# A nanobody against bacterial GlcG

The surface of the bacterial protein GlcG covered by this nanobody was mostly helical. Methionine, alanine and other uncharged side chains lay beside a histidine and several acidic residues, with loops at the margins.

Target sequence: MDRLTLAQASQIVGVALEAAREHGFKPMAVVVLDEAGHLKAAQREDGASMSRVDIAQGKAWASASMGVSSRALLARAKDNPTFFNALSAMNAGKFIPQTGAVVIRNEAGDVLGAVGASGGTGDEDEMICIAGVTAAGLQHG

Starting nanobody: EVQLVESGGGLVQAGESLRLSCAASGSTIEGLYVGWYRQPPGKQREGVAAIANEELVIYAESVKGRFAISKANAKNTVYLQMNSLRPEDTAVYYCKVLVGGRSYWGQGTQVTVSS

Predicted starting complex, target first:
């Protein structure tokens, strides 16, 4: 069974931050989790506030656990806020259904983990995550 | 091998428009990160716009409202529509795609905006 390697996770984080700098986005934190929601790699740029790692991780955790992007989770949370508030409480506040994370998949579509970012707009956060996943030769979704 | 060919650059007057094209071969670009970048004279290359799909498009603050990026998957091509051009938009424009664990760049197309 393919598993996300540290080399892949590090490449995802590095390329995501490089993309953020190339486009002049606000300072970011980027977090990559494996398929079990365990931390593989994380970096926070100078100037990114102390909460950005926790937010990025919560977005990534939500995506990995539900198998969909945090954009899709945001849409679901708007439709059923009571359930999604309960999910966040059940996970000690580490479930953040906000745009800025995507699932990492192999070619077969298996979930390898997720990457989340925080610091820019939700669209900016998601874009740099996609850049990182694509650069590692993996699929997103 | 993945290849990118930019076209559509040229010399224009301030206020005019240009449309840049980035035609890709060797890989489909559907679902991939594709970005437009520019390198002004004597400066570092900077991101201008990026697209992953129709719903996820990002612009540099300096070009918002003037530039529009789009992707025609059937033509395997990314476009950059540049309106209301200014002399500070003068640069070599490059497209970049990230695929197969690698970055691929075109050779660039010169855009010169005279005042």
């Amino acid at each position: 069974m393919d598993r996300l390697t540290l080399a892949q996770a590090s490449q995802i984080v590095g390329v995501a931050l490089e993309a953020a700098r190339e486009h002049g986005f606000k300072p970011m934190a980027v977090v990559v989790l494996d398929e079990a929601g365990h931390l593989k790699a994380a970096q926070r740029e100078d100037g990114a506030s102390m909460s950005r790692v926790d937010i990025a991780q919560g977005k990534a955790w939500a995506s990995a656990s539900m198998g969909v992007s945090s954009r899709a989770l945001l849409a679901r949370a708007k439709d059923n806020p009571t359930f999604f508030n309960a999910l966040s409480a059940m996970n000690a506040g580490k479930f953040i259904p906000q745009t800025g994370a995507v699932v990492i998949r192999n070619e077969a579509g298996d979930v390898l983990g997720a990457v989340g970012a925080s610091g820019g707009t939700g669209d900016e956060d998601e874009m740099i995550c996609i850049a990182g996943v694509t650069a590692a030769g993996l699929q997103h979704g | 091998e993945v290849q990118l060919v930019e076209s559509g650059g040229g010399l224009v007057q301030a206020g005019e428009s240009l449309r840049l094209s980035c035609a890709a071969s060797g890989s489909t670009i559907e679902g991939l990160y594709v970005g437009w970048y520019r390198q002004p004279p004597g400066k570092q290359r900077e991101g201008v716009a990026a697209i992953a799909n129709e719903e996820l498009v990002i612009y540099a603050e300096s070009v918002k409202g003037r530039f529009a990026i789009s992707k025609a998957n059937a033509k395997n091509t990314v476009y950059l529509q540049m309106n209301s051009l200014r002399p500070e938009d003068t640069a070599v424009y490059y497209c970049k795609v990230l695929v197969g664990g690698r970055s691929y760049w075109g050779q660039g197309t010169q855009v010169t905006v005279s005042s």

All structures and binding effects described here were computed, and none was measured. Residues are numbered sequentially along each chain, not by an antibody scheme. Every edit was made in the nanobody, starting from the best design so far.

## Arg102 to Lys

Arg102, in CDR3, only grazed the target's Ala135. Exchanging it for lysine was predicted to be harmless but no improvement, and was not kept. Lysine preserved both the positive charge and the faint contact.

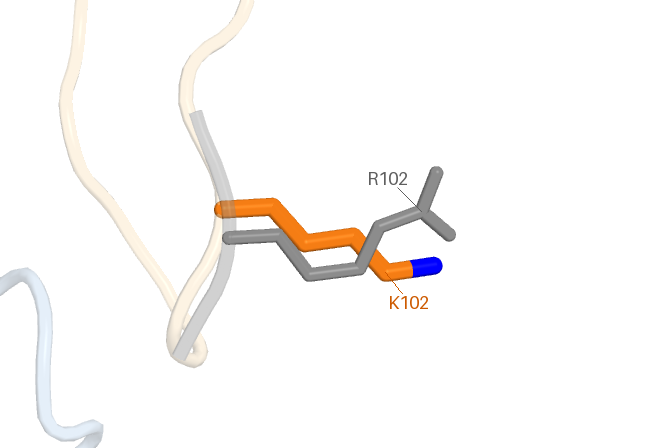
Arg102 to Lys, with the old side chain gray and the new one orange; target residues, blue in the close-ups, were too distant to draw here. These views use one predicted model apiece and draw its polar contacts as dashes; the discussion ignores those that don't recur across predictions.

## Val99 to Ala

Val99, also in CDR3, brushed the target's Thr134. With alanine there, predicted binding was stronger, and this became the best design so far. Ala99 made the same light contact, so the interface offered no clear explanation.

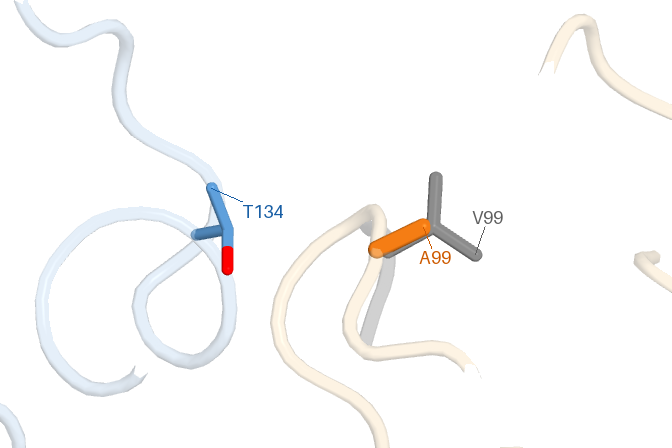
Val99 to Ala, beside the target's Thr134.

## Gly100 to Leu

Gly100 of CDR3 lay at the fringe of the target's Thr134 and Gly137. Leucine was computed to be favorable and was carried forward. It added a light touch on the target's Ala135, which also gained a backbone hydrogen bond with the nanobody's Arg102. Replacing flexible glycine may have steadied the loop.

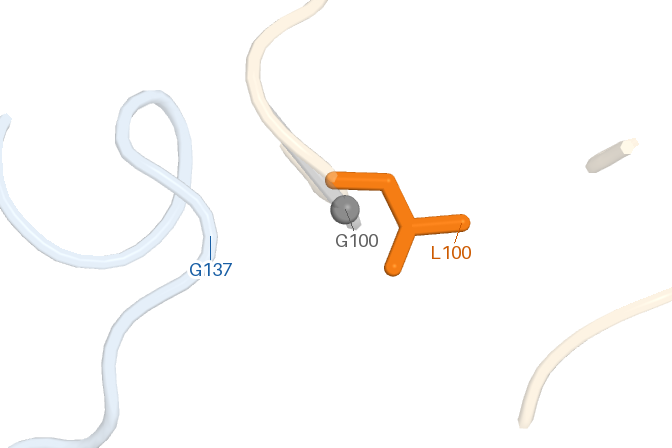
Gly100 to Leu, near the target's Gly137.

## Lys96 to Pro

Lys96, at the base of CDR3, formed a salt bridge with the target's Glu22. The proline design was inferior by the score and was dropped. Pro96 had no lasting contact, and the nanobody's Arg102 hydrogen bond and Leu98 packing on target Ala131 disappeared. Proline probably cost both a charge pair and some of the loop's shape.

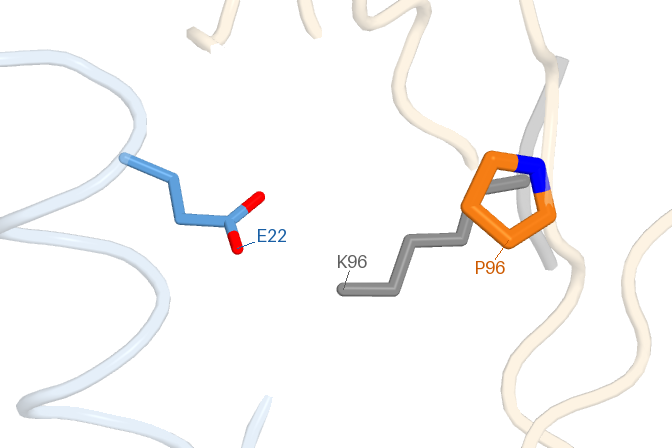
Lys96 to Pro, with the target's Glu22.

## Leu100 to Ile

Leu100 lightly touched the target's Thr134, Ala135 and Gly137. Its isomer isoleucine was predicted to be harmful, so leucine stayed. Ile100 settled against the target's Gly137 and Gln139, but the nanobody's Leu32 and Leu98 lost their packing and backbone hydrogen bond, respectively, with target Thr134. A hydrogen bond from nanobody Gly31 to target His140 also went.

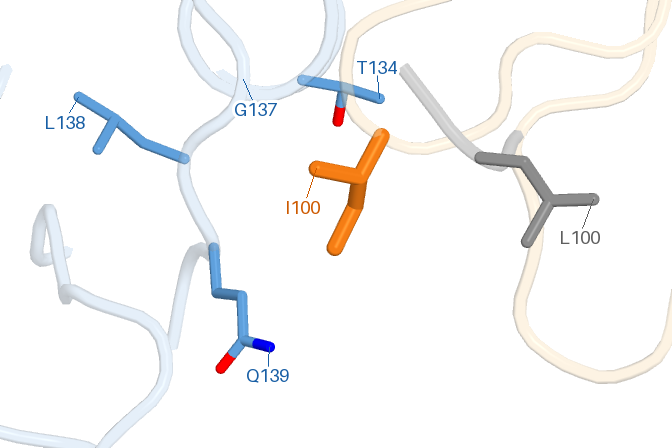
Leu100 to Ile, with the old binder overlaid on the new pose beside the target's Thr134, Gly137, Leu138 and Gln139.

## Leu100 to Val

The same lightly engaged leucine was next shortened to valine. Predicted binding was weaker, and the edit was discarded. Val100 rested on the target's Gly137, while the nanobody's Gly31, Leu32 and Leu98 suffered the same losses as with isoleucine.

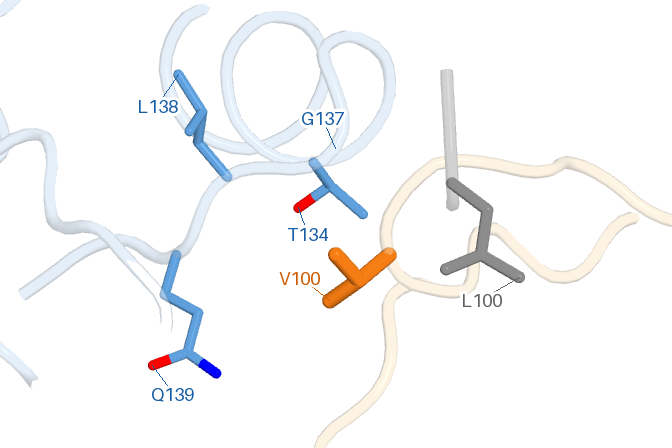
Leu100 to Val, among the target's Thr134, Gly137, Leu138 and Gln139.

## Leu100 to Thr

Threonine brought a hydroxyl to this marginal position. It was computed to be unfavorable, and leucine again remained. Thr100 only skimmed the target's Thr134, which lost the same links to nanobody Leu32 and Leu98; the Arg102 hydrogen bond went too. Isoleucine, valine and threonine all branch next to the backbone, suggesting that this shape strained the loop.

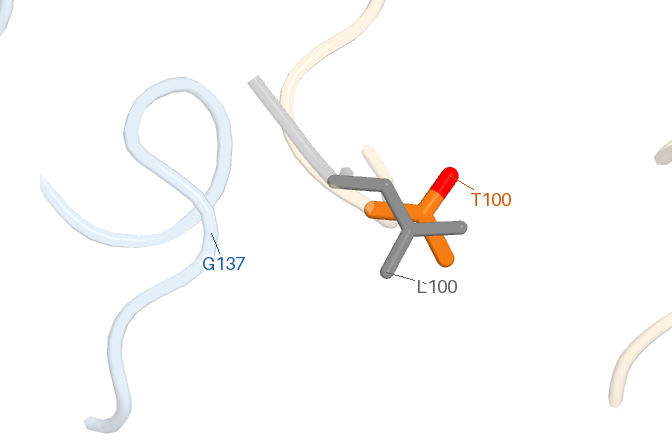
Leu100 to Thr, near the target's Gly137.

## Ile58 to Leu and Leu98 to Ile

Ile58, in CDR2, lay against the target's His23, Phe25, Glu124 and Met127. Leu98, in CDR3, covered the target's Ala131 and Ala135 and hydrogen-bonded through its backbone to Thr134. The double swap was far inferior by the score and was rejected. Leu58 traded target His23 for Asp123, while Ile98 kept its packing but lost the hydrogen bond, as did nanobody Arg102. Branching may again have disturbed CDR3, though neither edit was tested alone.

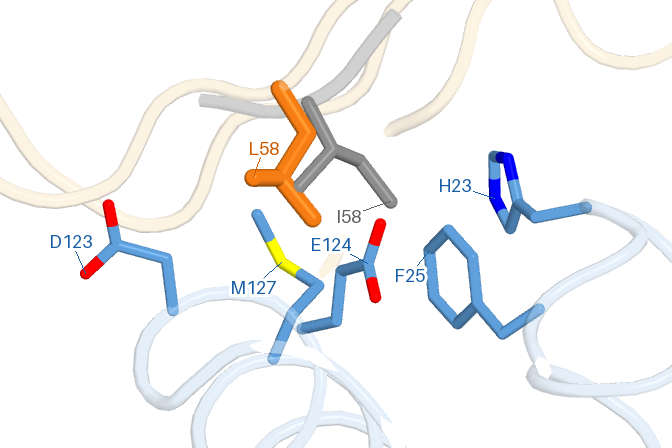
Ile58 to Leu, with the target's His23, Phe25, Asp123, Glu124 and Met127.

## Ala99 to Ser

Ala99 sat loosely by the target's Thr134 and Ala135. Serine weakened predicted binding and was not retained. Ser99 brushed only Thr134, and its hydroxyl found no partner on the target. Since valine had also fared worse than alanine, the position seemed to prefer something both small and nonpolar.

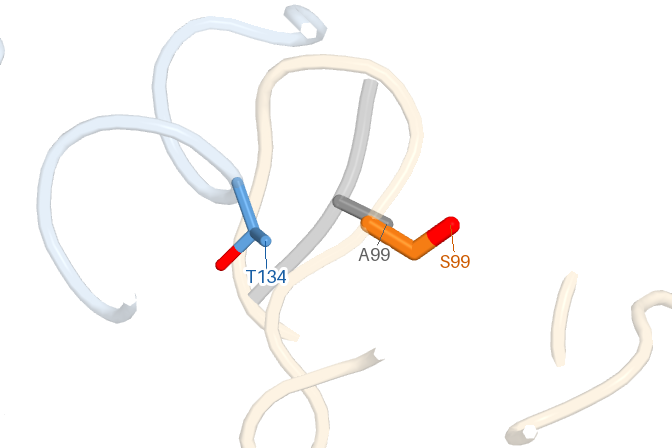
Ala99 to Ser, beside the target's Thr134.

## Tyr33 to Ser and Ile58 to Val

Tyr33, in CDR1, hydrogen-bonded to the target's His23 and rested on Met127 and Ala131; Ile58 also met His23 and Met127, along with Phe25 and Glu124. Shrinking both was predicted to be very harmful, and the pair was dropped. No reliable pose emerged, so new contacts could not be assigned. Together the edits may have removed too much nonpolar surface around the target's Met127.

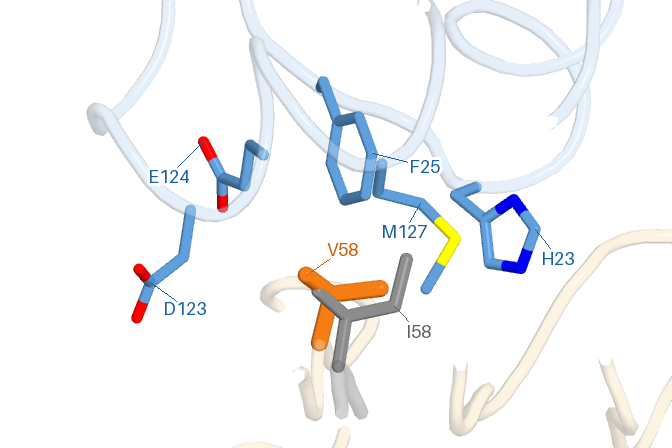
Ile58 to Val, with the target's His23, Phe25, Asp123, Glu124 and Met127.

## Leu32 to Phe

Leu32 of CDR1 leaned on the target's Thr134. Phenylalanine was computed to be unfavorable, leaving leucine in place. The ring met the same residue, and the contacts did not explain the decline.

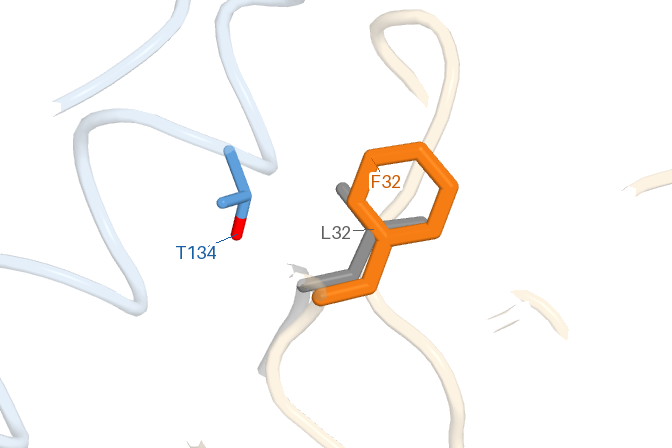
Leu32 to Phe, against the target's Thr134.

## Ala50 to Val

Ala50, in CDR2, contacted the target's Met127. The valine design was superior by the score and became the best design so far. Val50 reached the target's His23 as well, and framework Tyr37 replaced nanobody Tyr33 as that histidine's hydrogen-bond partner. Fuller packing here apparently outweighed the loss of the nanobody's Gly31 and Leu32 contacts.

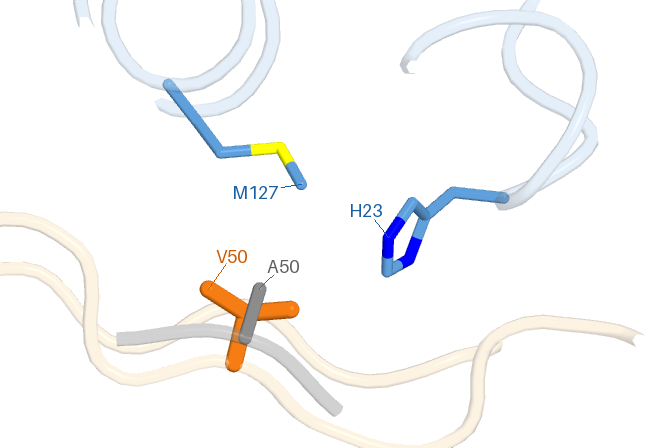
Ala50 to Val, with the target's His23 and Met127.

## Ala52 to Val and Ile58 to Val

In CDR2, Ala52 touched the target's Met127 and Ile130, and Ile58 now covered Phe25, Asp123, Glu124 and Met127. The two valines were predicted to be helpful, and both were kept. Val58 held the same partners, whereas Val52 had no persistent contact. Nanobody Glu55 came against target Arg71 and framework Lys64 formed a salt bridge with target Glu124, although Tyr37 lost its hydrogen bond. A small shift in pose may have paired these charges, but neither edit could be credited alone.

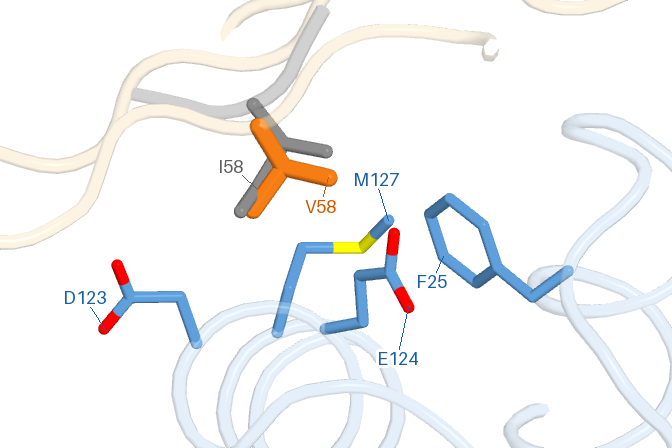
Ile58 to Val, with the target's Phe25, Asp123, Glu124 and Met127.

## Glu55 to Lys and Leu98 to Ile

Glu55 of CDR2 lay against the target's Arg71, and Leu98 against Ala131 and Thr134. With both replaced, predicted binding was much weaker, and neither edit was kept. Lys55 only skirted the target's Arg71 and Asp123, and Ile98 added target Ala135. Nanobody Tyr33 and Tyr37 regained hydrogen bonds to target His23, but the Lys64 salt bridge broke. Repulsion from the arginine or branching at position 98 could have been responsible.

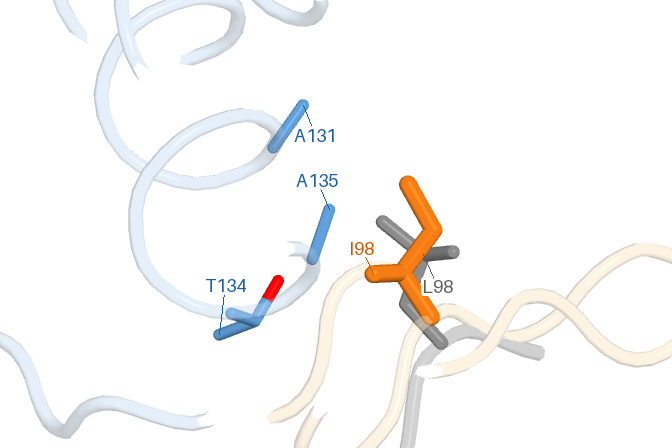
Leu98 to Ile, with the target's Ala131, Thr134 and Ala135.

## Tyr33 to Leu

Tyr33 by now rested on the target's Met127 and Ala131 without a hydrogen bond. Leucine was computed to be neutral, so tyrosine stayed. Leu33 covered the same residues, suggesting that nonpolar bulk mattered more here than the ring or hydroxyl.

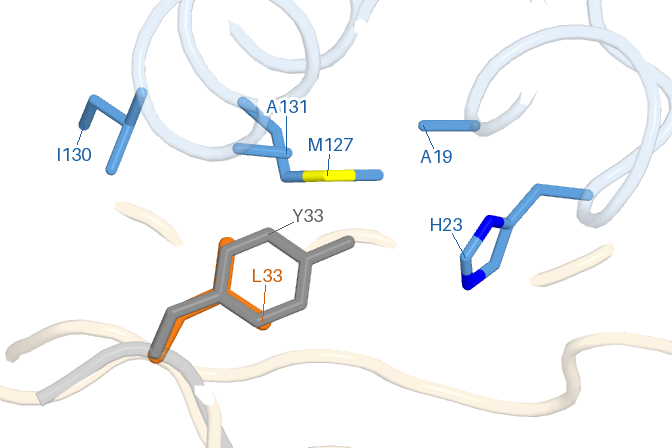
Tyr33 to Leu, among the target's Ala19, His23, Met127, Ile130 and Ala131.

## The final design

The best design overall carried Ala50 to Val, Ala52 to Val, Ile58 to Val, Val99 to Ala and Gly100 to Leu. It was far superior to the start by the score, and its interface was predicted with confidence.

Final nanobody: EVQLVESGGGLVQAGESLRLSCAASGSTIEGLYVGWYRQPPGKQREGVAVIVNEELVVYAESVKGRFAISKANAKNTVYLQMNSLRPEDTAVYYCKVLALGRSYWGQGTQVTVSS

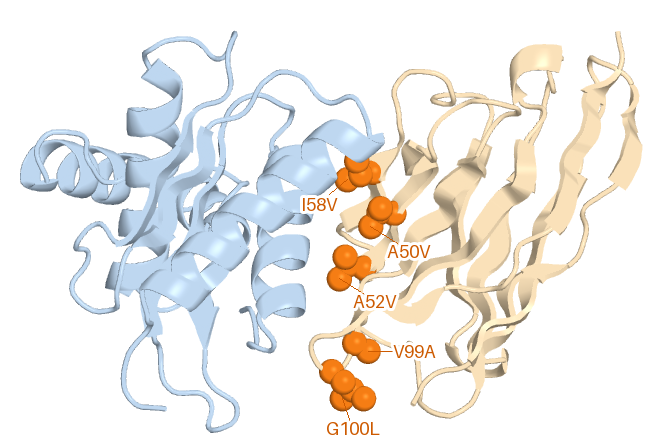
The final complex, with the target pale blue, the nanobody pale orange and the changed side chains as orange spheres.

## What this target wants from a binder

The predictions favored a nonpolar cluster around the target's Met127: tyrosine or leucine at nanobody position 33, valine at 50, leucine at 56, and valine at 58, adopted together with Val52. Nanobody Leu98 covered target Ala131 and Thr134, and Tyr37 met target His23. Around this core, the nanobody's Gly47 backbone bonded to target Glu22, Glu55 faced target Arg71, and Lys64 paired with target Glu124.

In CDR3, the predictions preferred alanine at 99 and leucine at 100, though neither gripped the target firmly. They disfavored proline at 96, serine at 99, side chains branched next to the backbone at 100, and phenylalanine at 32. Ser33, Lys55, Leu58 and Ile98 appeared only in pairs that greatly weakened predicted binding, so each warrants caution without individual blame.